Residue replacements in a minibinder against Phage-Associated Protein

The target is Phage-Associated Protein, or possibly one domain of it: MNQLVSAVEVAKLLLSYDPEREYFSDNKLISVEEDEVEPTQGNFRINKMLHICQMLHYAKYREPLFFEDLRAYKRGAIVYPIYKGFFNLYRQMLKPEEIQLNPKKKSFISKIYHYFKNYQNEQLEIFSHDDISWKQTWQRENDDDRMIINEENKKFYRDLLSHIVREVEFYQDAPIMNIN

The starting minibinder is: GRRLNPGEITNEELRELISDFYSAEIAARRAVRAADRSGAPPSEREAARSRLSRVLGEQDEIIRFAFAR

Predicted starting complex, target first:
Amino acid sequence: MNQLVSAVEVAKLLLSYDPEREYFSDNKLISVEEDEVEPTQGNFRINKMLHICQMLHYAKYREPLFFEDLRAYKRGAIVYPIYKGFFNLYRQMLKPEEIQLNPKKKSFISKIYHYFKNYQNEQLEIFSHDDISWKQTWQRENDDDRMIINEENKKFYRDLLSHIVREVEFYQDAPIMNIN
Amino acid sequence: GRRLNPGEITNEELRELISDFYSAEIAARRAVRAADRSGAPPSEREAARSRLSRVLGEQDEIIRFAFAR
């Protein structure tokens, strides 16, 4: 039985792959919105990576990776304690071996990081918005922004994301074949 | 009620605390929406926003405490 992990540990692992904080930087995002609370590039990117990890984990294993809720924000899904506590995590300089996750989960997360770190922020945002559970939550006429996967929408993850899971796994685990 | 030290909050406990605060957050957001929809005076709309800000600030405090070394 796979045990759910904390998104906090997943976030720490993601940050550990970027010790120079070049990818998860504290630079502000360029925005045309007048929202006073704009996320930094790192806060935006880590929440999109968490969203992708959860989506692809469900696509591959039919269960979520972490137990924290995803919440449907305007720029895509976020994990609230990571969104609000990003700076505190950003300052921690942990190495991958210090993160309390089993090797199989570390491998899964690492492959996602290395595949998606080359996406532009706009592409990550589009990916997050394409999640059926984000769309359904964003369109609800109530204040509950927690995203759910249920019997009605779970086929999205099987049918629409299966190709992406395979590409992620091939990208990281496939050696370049020598053709003689 | 217990005073918590930084090393004593597990990630599971943090998730539960945030879930408890989520009810208060939703209530505060509904109050902001209700004030806006009713066309309430600017001072009343600002008061609703101030209450929401306080609830979010309490969540921020527990998250900051949980992530402290």

All structures and binding outcomes here are computed, and only experiment could confirm them.

The first mutant changes I to Y at position 18, in the binder's first helix, where isoleucine rests against the target's P81. It is predicted to bind better and becomes the incumbent. The pose shifts, and tyrosine keeps P81 while also reaching the target's F67 and E68. Its broad ring probably covers surface that the shorter side chain leaves bare.

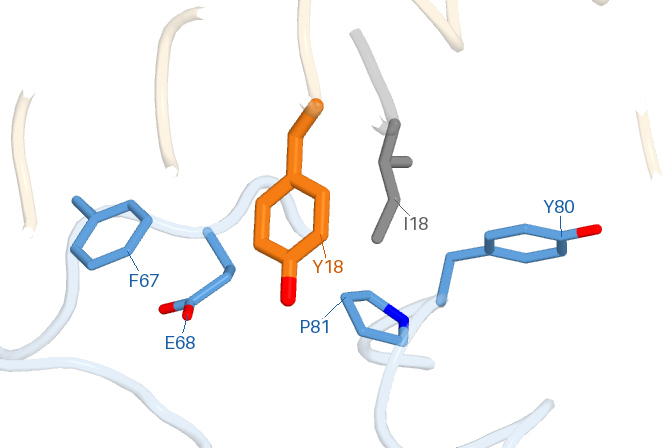
I to Y at position 18 (old side chain gray, new orange), with the target's F67, E68, Y80 and P81 in blue. In every panel, a dashed line is a polar contact in that particular model; the text goes by what most predictions agree on, which may be fewer bonds.

N11, on the same binder helix, hydrogen bonds to the backbone of the target's L4 and lies against its F67. With N to T at position 11, computed binding is about the same, and the incumbent stays. Threonine keeps only the packing, so the hydrogen bond seems dispensable.

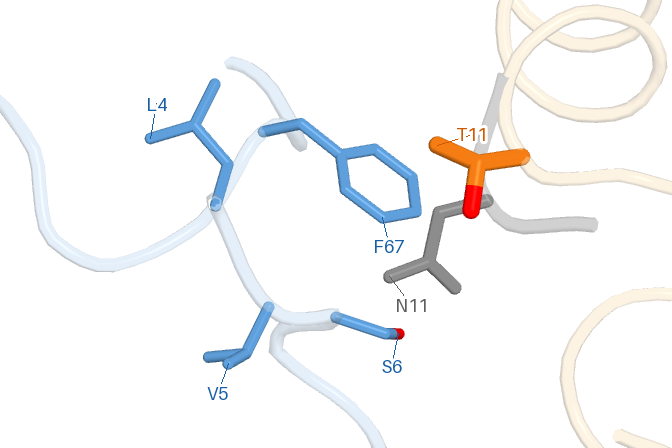
N to T at position 11, near the target's L4, V5, S6 and F67.

One mutant combines N to R at position 11, E to R at position 12 and Y to L at position 18. N11 and Y18 make the contacts just described, while E12 has no steady partner. The combination ranks far worse. In a shifted pose, R11 reaches the target's V5, E9 and Q100, R12 stays free, and L18 retains only P81. Losing the ring may matter, but the replacements cannot be judged separately.

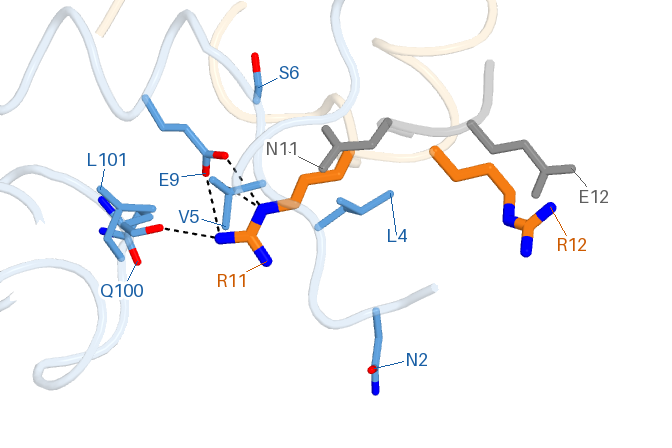
N to R at position 11 and E to R at position 12, with target residues including V5, E9 and Q100.

R69, the binder's terminal residue, makes a backbone hydrogen bond to the target's K12. R to W at position 69 leaves the design much less likely to bind, by the model. Tryptophan only grazes the target's K12 and Q92, and the bond is gone, perhaps because the chain end settles differently.

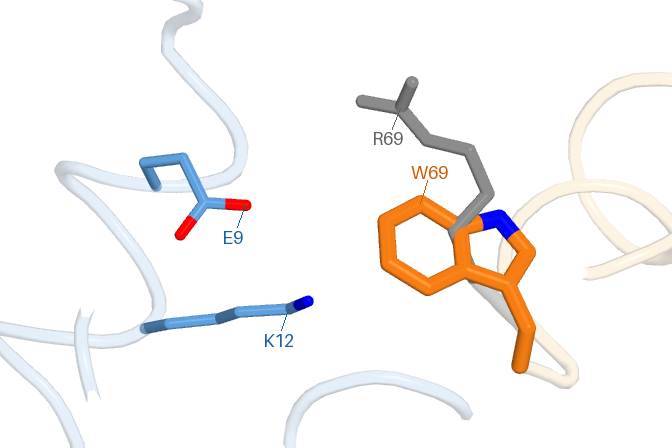
R to W at position 69, with the old binder overlaid on the new pose and the target's E9 and K12.

The binder's Y22, in the first helix, lies against the target's R71, D144 and R146 and hydrogen bonds to D144 and D145. Computed binding falls sharply with Y to Q at position 22. Glutamine still touches both arginines and bonds to the target's D69, but loses D144 and D145. Tyrosine probably suits this site because its ring can lie along arginines while its hydroxyl reaches the acidic loop.

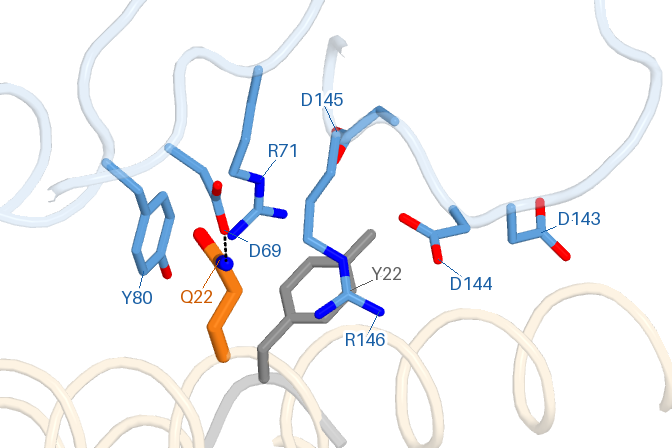
Y to Q at position 22, among the target's D69, R71, Y80 and D143 to R146.

One helical turn along, E to W at position 25 replaces a glutamate that forms a salt bridge with the target's R71. The mutant is predicted to bind worse. Tryptophan hardly meets R71, so its bulk apparently offers little in exchange for the charge pair.

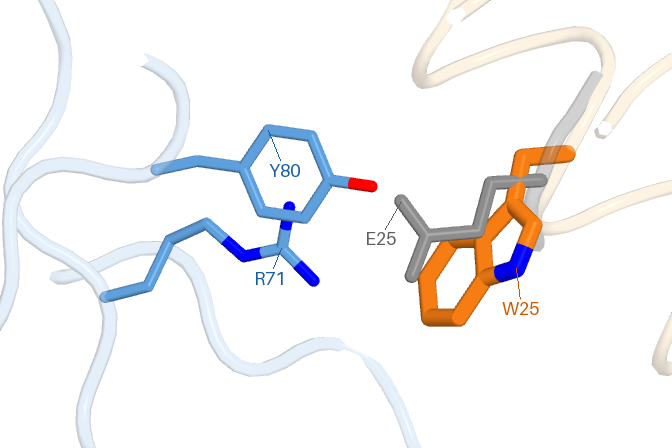
E to W at position 25, beside the target's R71 and Y80.

R to L at position 69 alters the terminal residue whose backbone bonds to the target's K12. This mutant ranks much worse. Leucine finds no lasting contact, the pose shifts, and the binder's Q59 loses its hydrogen bond to the target's Y80. A hydrophobic side chain seems to have nothing to settle against here.

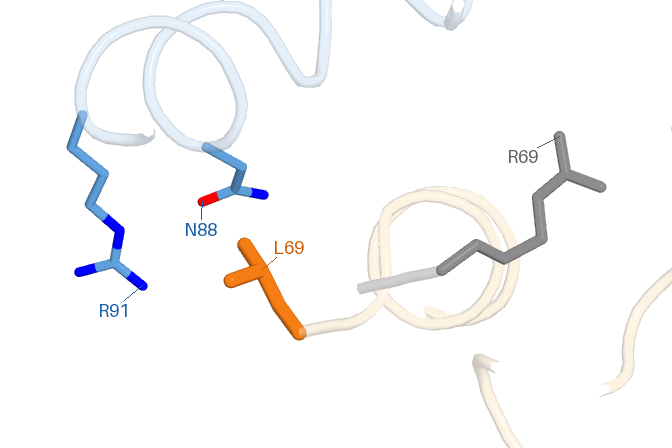
R to L at position 69, with the old binder overlaid on the new pose and the target's N88 and R91.

Another mutant joins R to F at position 15 and R to Q at position 33, in the first helix, with D to L at position 60, in the second. R15 touches the target's F67, while R33 and D60 form salt bridges with its D143 and K84, respectively. Computed binding goes down steeply. F15 still meets F67, but Q33 and L60 only brush their former partners. The lost charge pairs are a plausible cause, though no replacement is isolated.

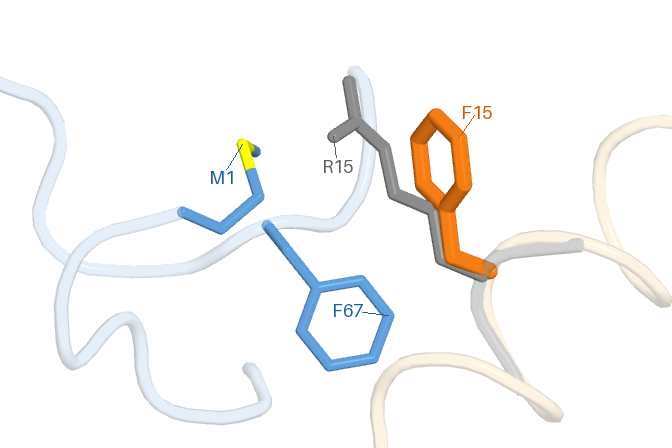
R to F at position 15, with the target's M1 and F67.

R to K at position 69 keeps a positive charge on the residue whose backbone bonds to the target's K12. By the model, this mutant is less likely to bind. Lysine loses the bond and barely reaches the target's E9 and K12, suggesting that charge alone does not substitute for arginine.

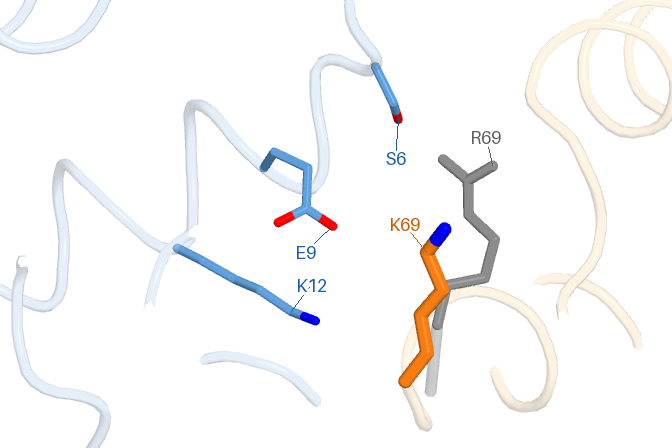
R to K at position 69, near the target's S6, E9 and K12.

With H to consider as a side chain, R to H at position 69 puts a small polar ring at the same point of contact with the target's K12. The design ranks worse. Histidine only skims the target's K12 and Q92. Like tryptophan, leucine and lysine, it loses the backbone bond, but the contacts do not explain why that bond should depend on arginine.

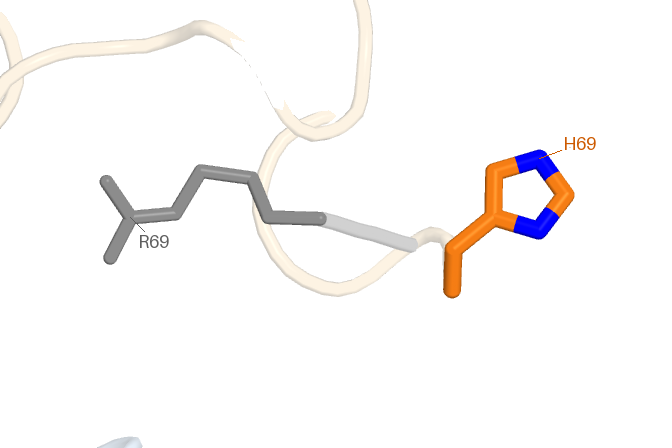
R to H at position 69, with the old binder overlaid on the new pose and no target residue near enough to draw.

Y to E at position 18 exchanges the ring spanning the target's F67, E68 and P81 for an acid. The mutant is predicted to bind far worse. Glutamate keeps only the P81 packing and sits close to the like charge of E68. The pose shifts, and the binder's E25 and R33 lose their salt bridges. Repulsion and lost ring packing probably both contribute.

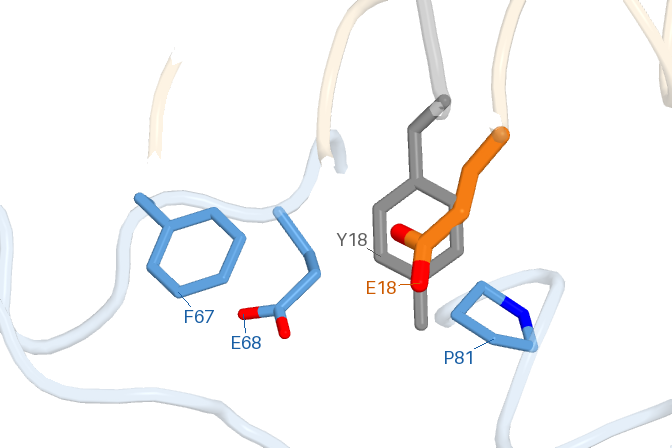
Y to E at position 18, facing the target's F67, E68 and P81.

The next mutant carries R to K at position 15, D to T at position 20 and F to I at position 67. R15 touches the target's F67, and D20 has no steady contact. The binder's own F67, in the second helix, lies against the target's V8, P81, I82, G85, N88 and L89, with a backbone bond to K12. Computed binding goes up, and all three replacements pass into the new incumbent. K15 keeps its contact and T20 stays free. I67 gives up P81 and I82 but holds the rest, while the binder's I63 gains the target's Y80. A smaller hydrophobic residue may let the helix seat more closely, but the credit cannot be divided.

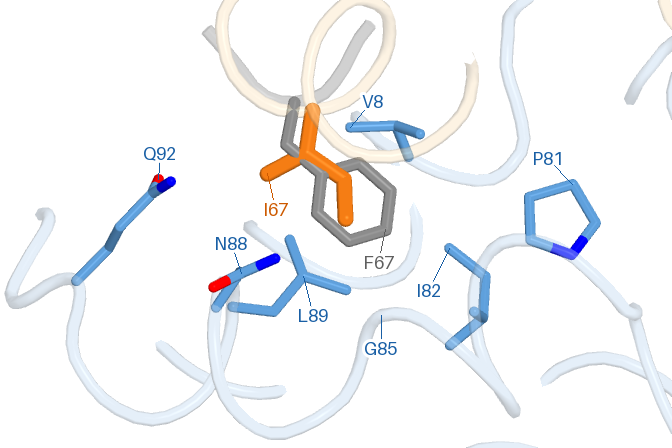
F to I at position 67, among the target's V8, P81, I82, G85, N88, L89 and Q92.

G to D at position 7, I to F at position 26 and F to L at position 65 are made together. Of the old residues, only I26 approaches the target, grazing D143. The mutant ranks about level with the incumbent, which is retained. D7 and L65 remain free, and F26 lies against the target's D144, but the binder's R30 loses its salt bridge to D143. Gains and losses may cancel.

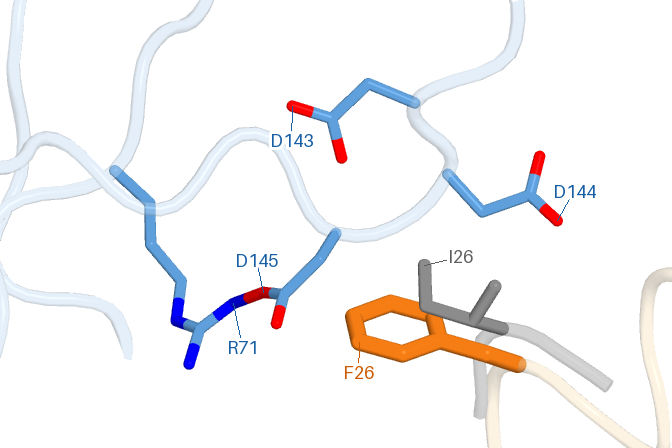
I to F at position 26, by the target's R71 and D143 to D145.

S to D at position 23 changes a first-helix residue with no regular partner on the target. Computed binding hardly moves, and the replacement is not kept. Aspartate barely reaches the target's R146, apparently too distant for a salt bridge.

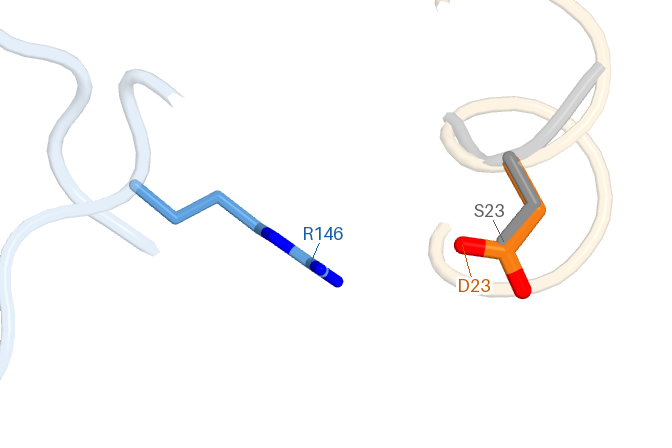
S to D at position 23, near the target's R146.

Y to S at position 22 shortens the side chain that lies between the target's R71 and R146 and bonds to its D144 and D145. The design is less likely to bind, by the model. Serine bonds only to R71, and the binder's R30 loses its salt bridge. As with glutamine, polarity seems insufficient without the ring and its reach.

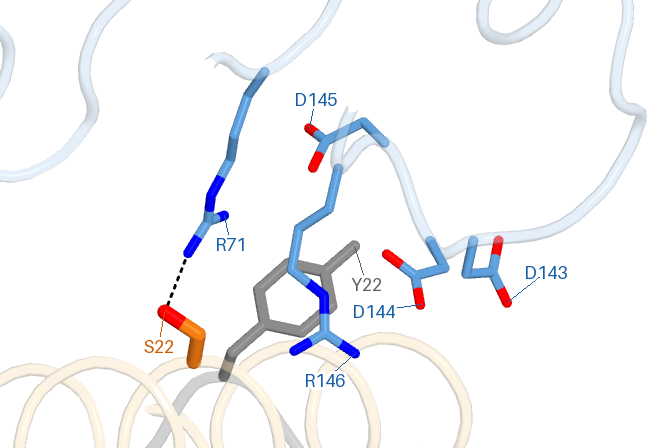
Y to S at position 22, with the target's R71 and D143 to R146.

In the binder's second helix, Q59 both touches and hydrogen bonds to the target's Y80. Q to M at position 59 is predicted to bind about as well, leaving the incumbent in place. Methionine keeps only the packing, so covering the ring may be enough.

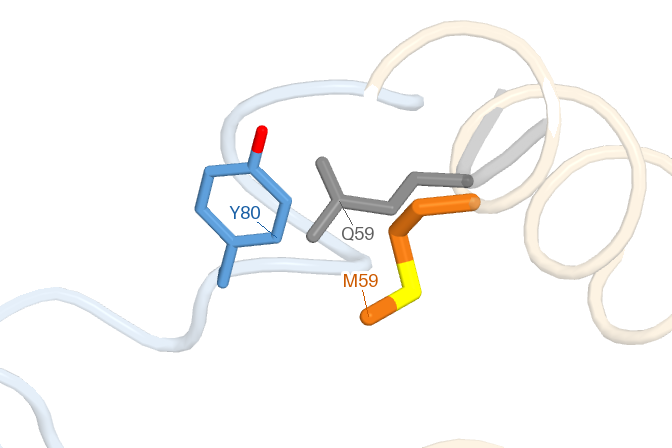
Q to M at position 59, against the target's Y80.

A further mutant combines E to N at position 25, R to Y at position 33 and I to L at position 67. E25 and R33 pair with the target's R71 and D143, respectively, and I67 occupies the patch around its V8 and L89. Computed binding drops greatly. N25 and Y33 lose steady contact, the pose shifts, and the binder's Y22 loses its hydrogen bonds. L67 keeps the same packing partners, which points toward the lost salt bridges without proving them responsible.

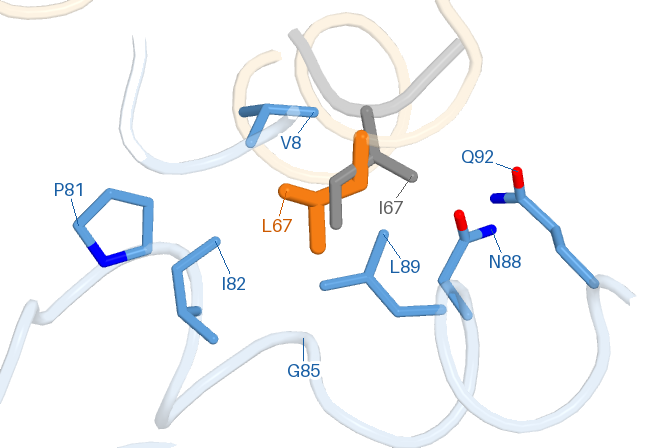
I to L at position 67, among the target's V8, P81, I82, G85, N88, L89 and Q92.

I to M at position 26 replaces a residue in only slight contact with the target's D143. The ranking is essentially unchanged, and the incumbent stands. Methionine merely brushes the target's R71 and D143, consistent with a peripheral position.

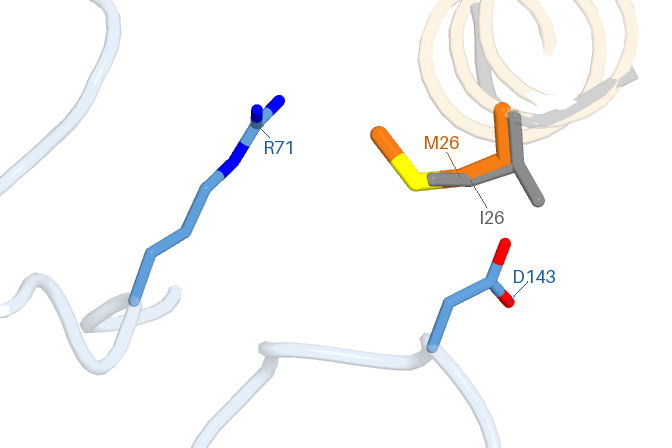
I to M at position 26, near the target's R71 and D143.

The best design carries I to Y at position 18, R to K at position 15, D to T at position 20 and F to I at position 67. It has a confidently modelled interface and is predicted to bind far better than the start.

Its sequence is: GRRLNPGEITNEELKELYSTFYSAEIAARRAVRAADRSGAPPSEREAARSRLSRVLGEQDEIIRFAIAR

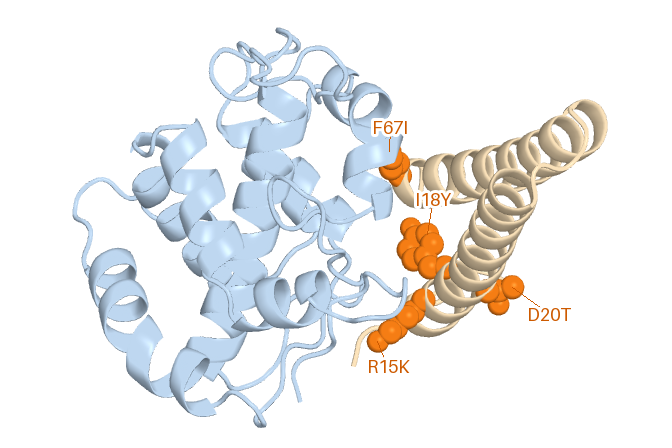
The final complex, with the target pale blue, the binder pale orange and side chains differing from the start as orange spheres.

For this target, the predictions favor tyrosine at binder position 18, over the target's F67, E68 and P81, and at position 22, reaching past its arginines to D144 and D145. They favor hydrophobic side chains on the second helix, with I63 against the target's Y80, P81 and K84, and I67 against its V8, G85, N88 and L89. Charge pairs appear worth keeping: binder E25 with target R71 and, on less direct evidence, binder R30 and R33 with target D143 and binder D60 with target K84. Arginine is preferred at position 69, although it makes no steady contact in the final model. Positions 11, 23, 26 and 59 tolerate the single replacements tried. The predictions argue against an acid at position 18, a shorter polar residue at position 22, and trading salt bridges for uncharged bulk.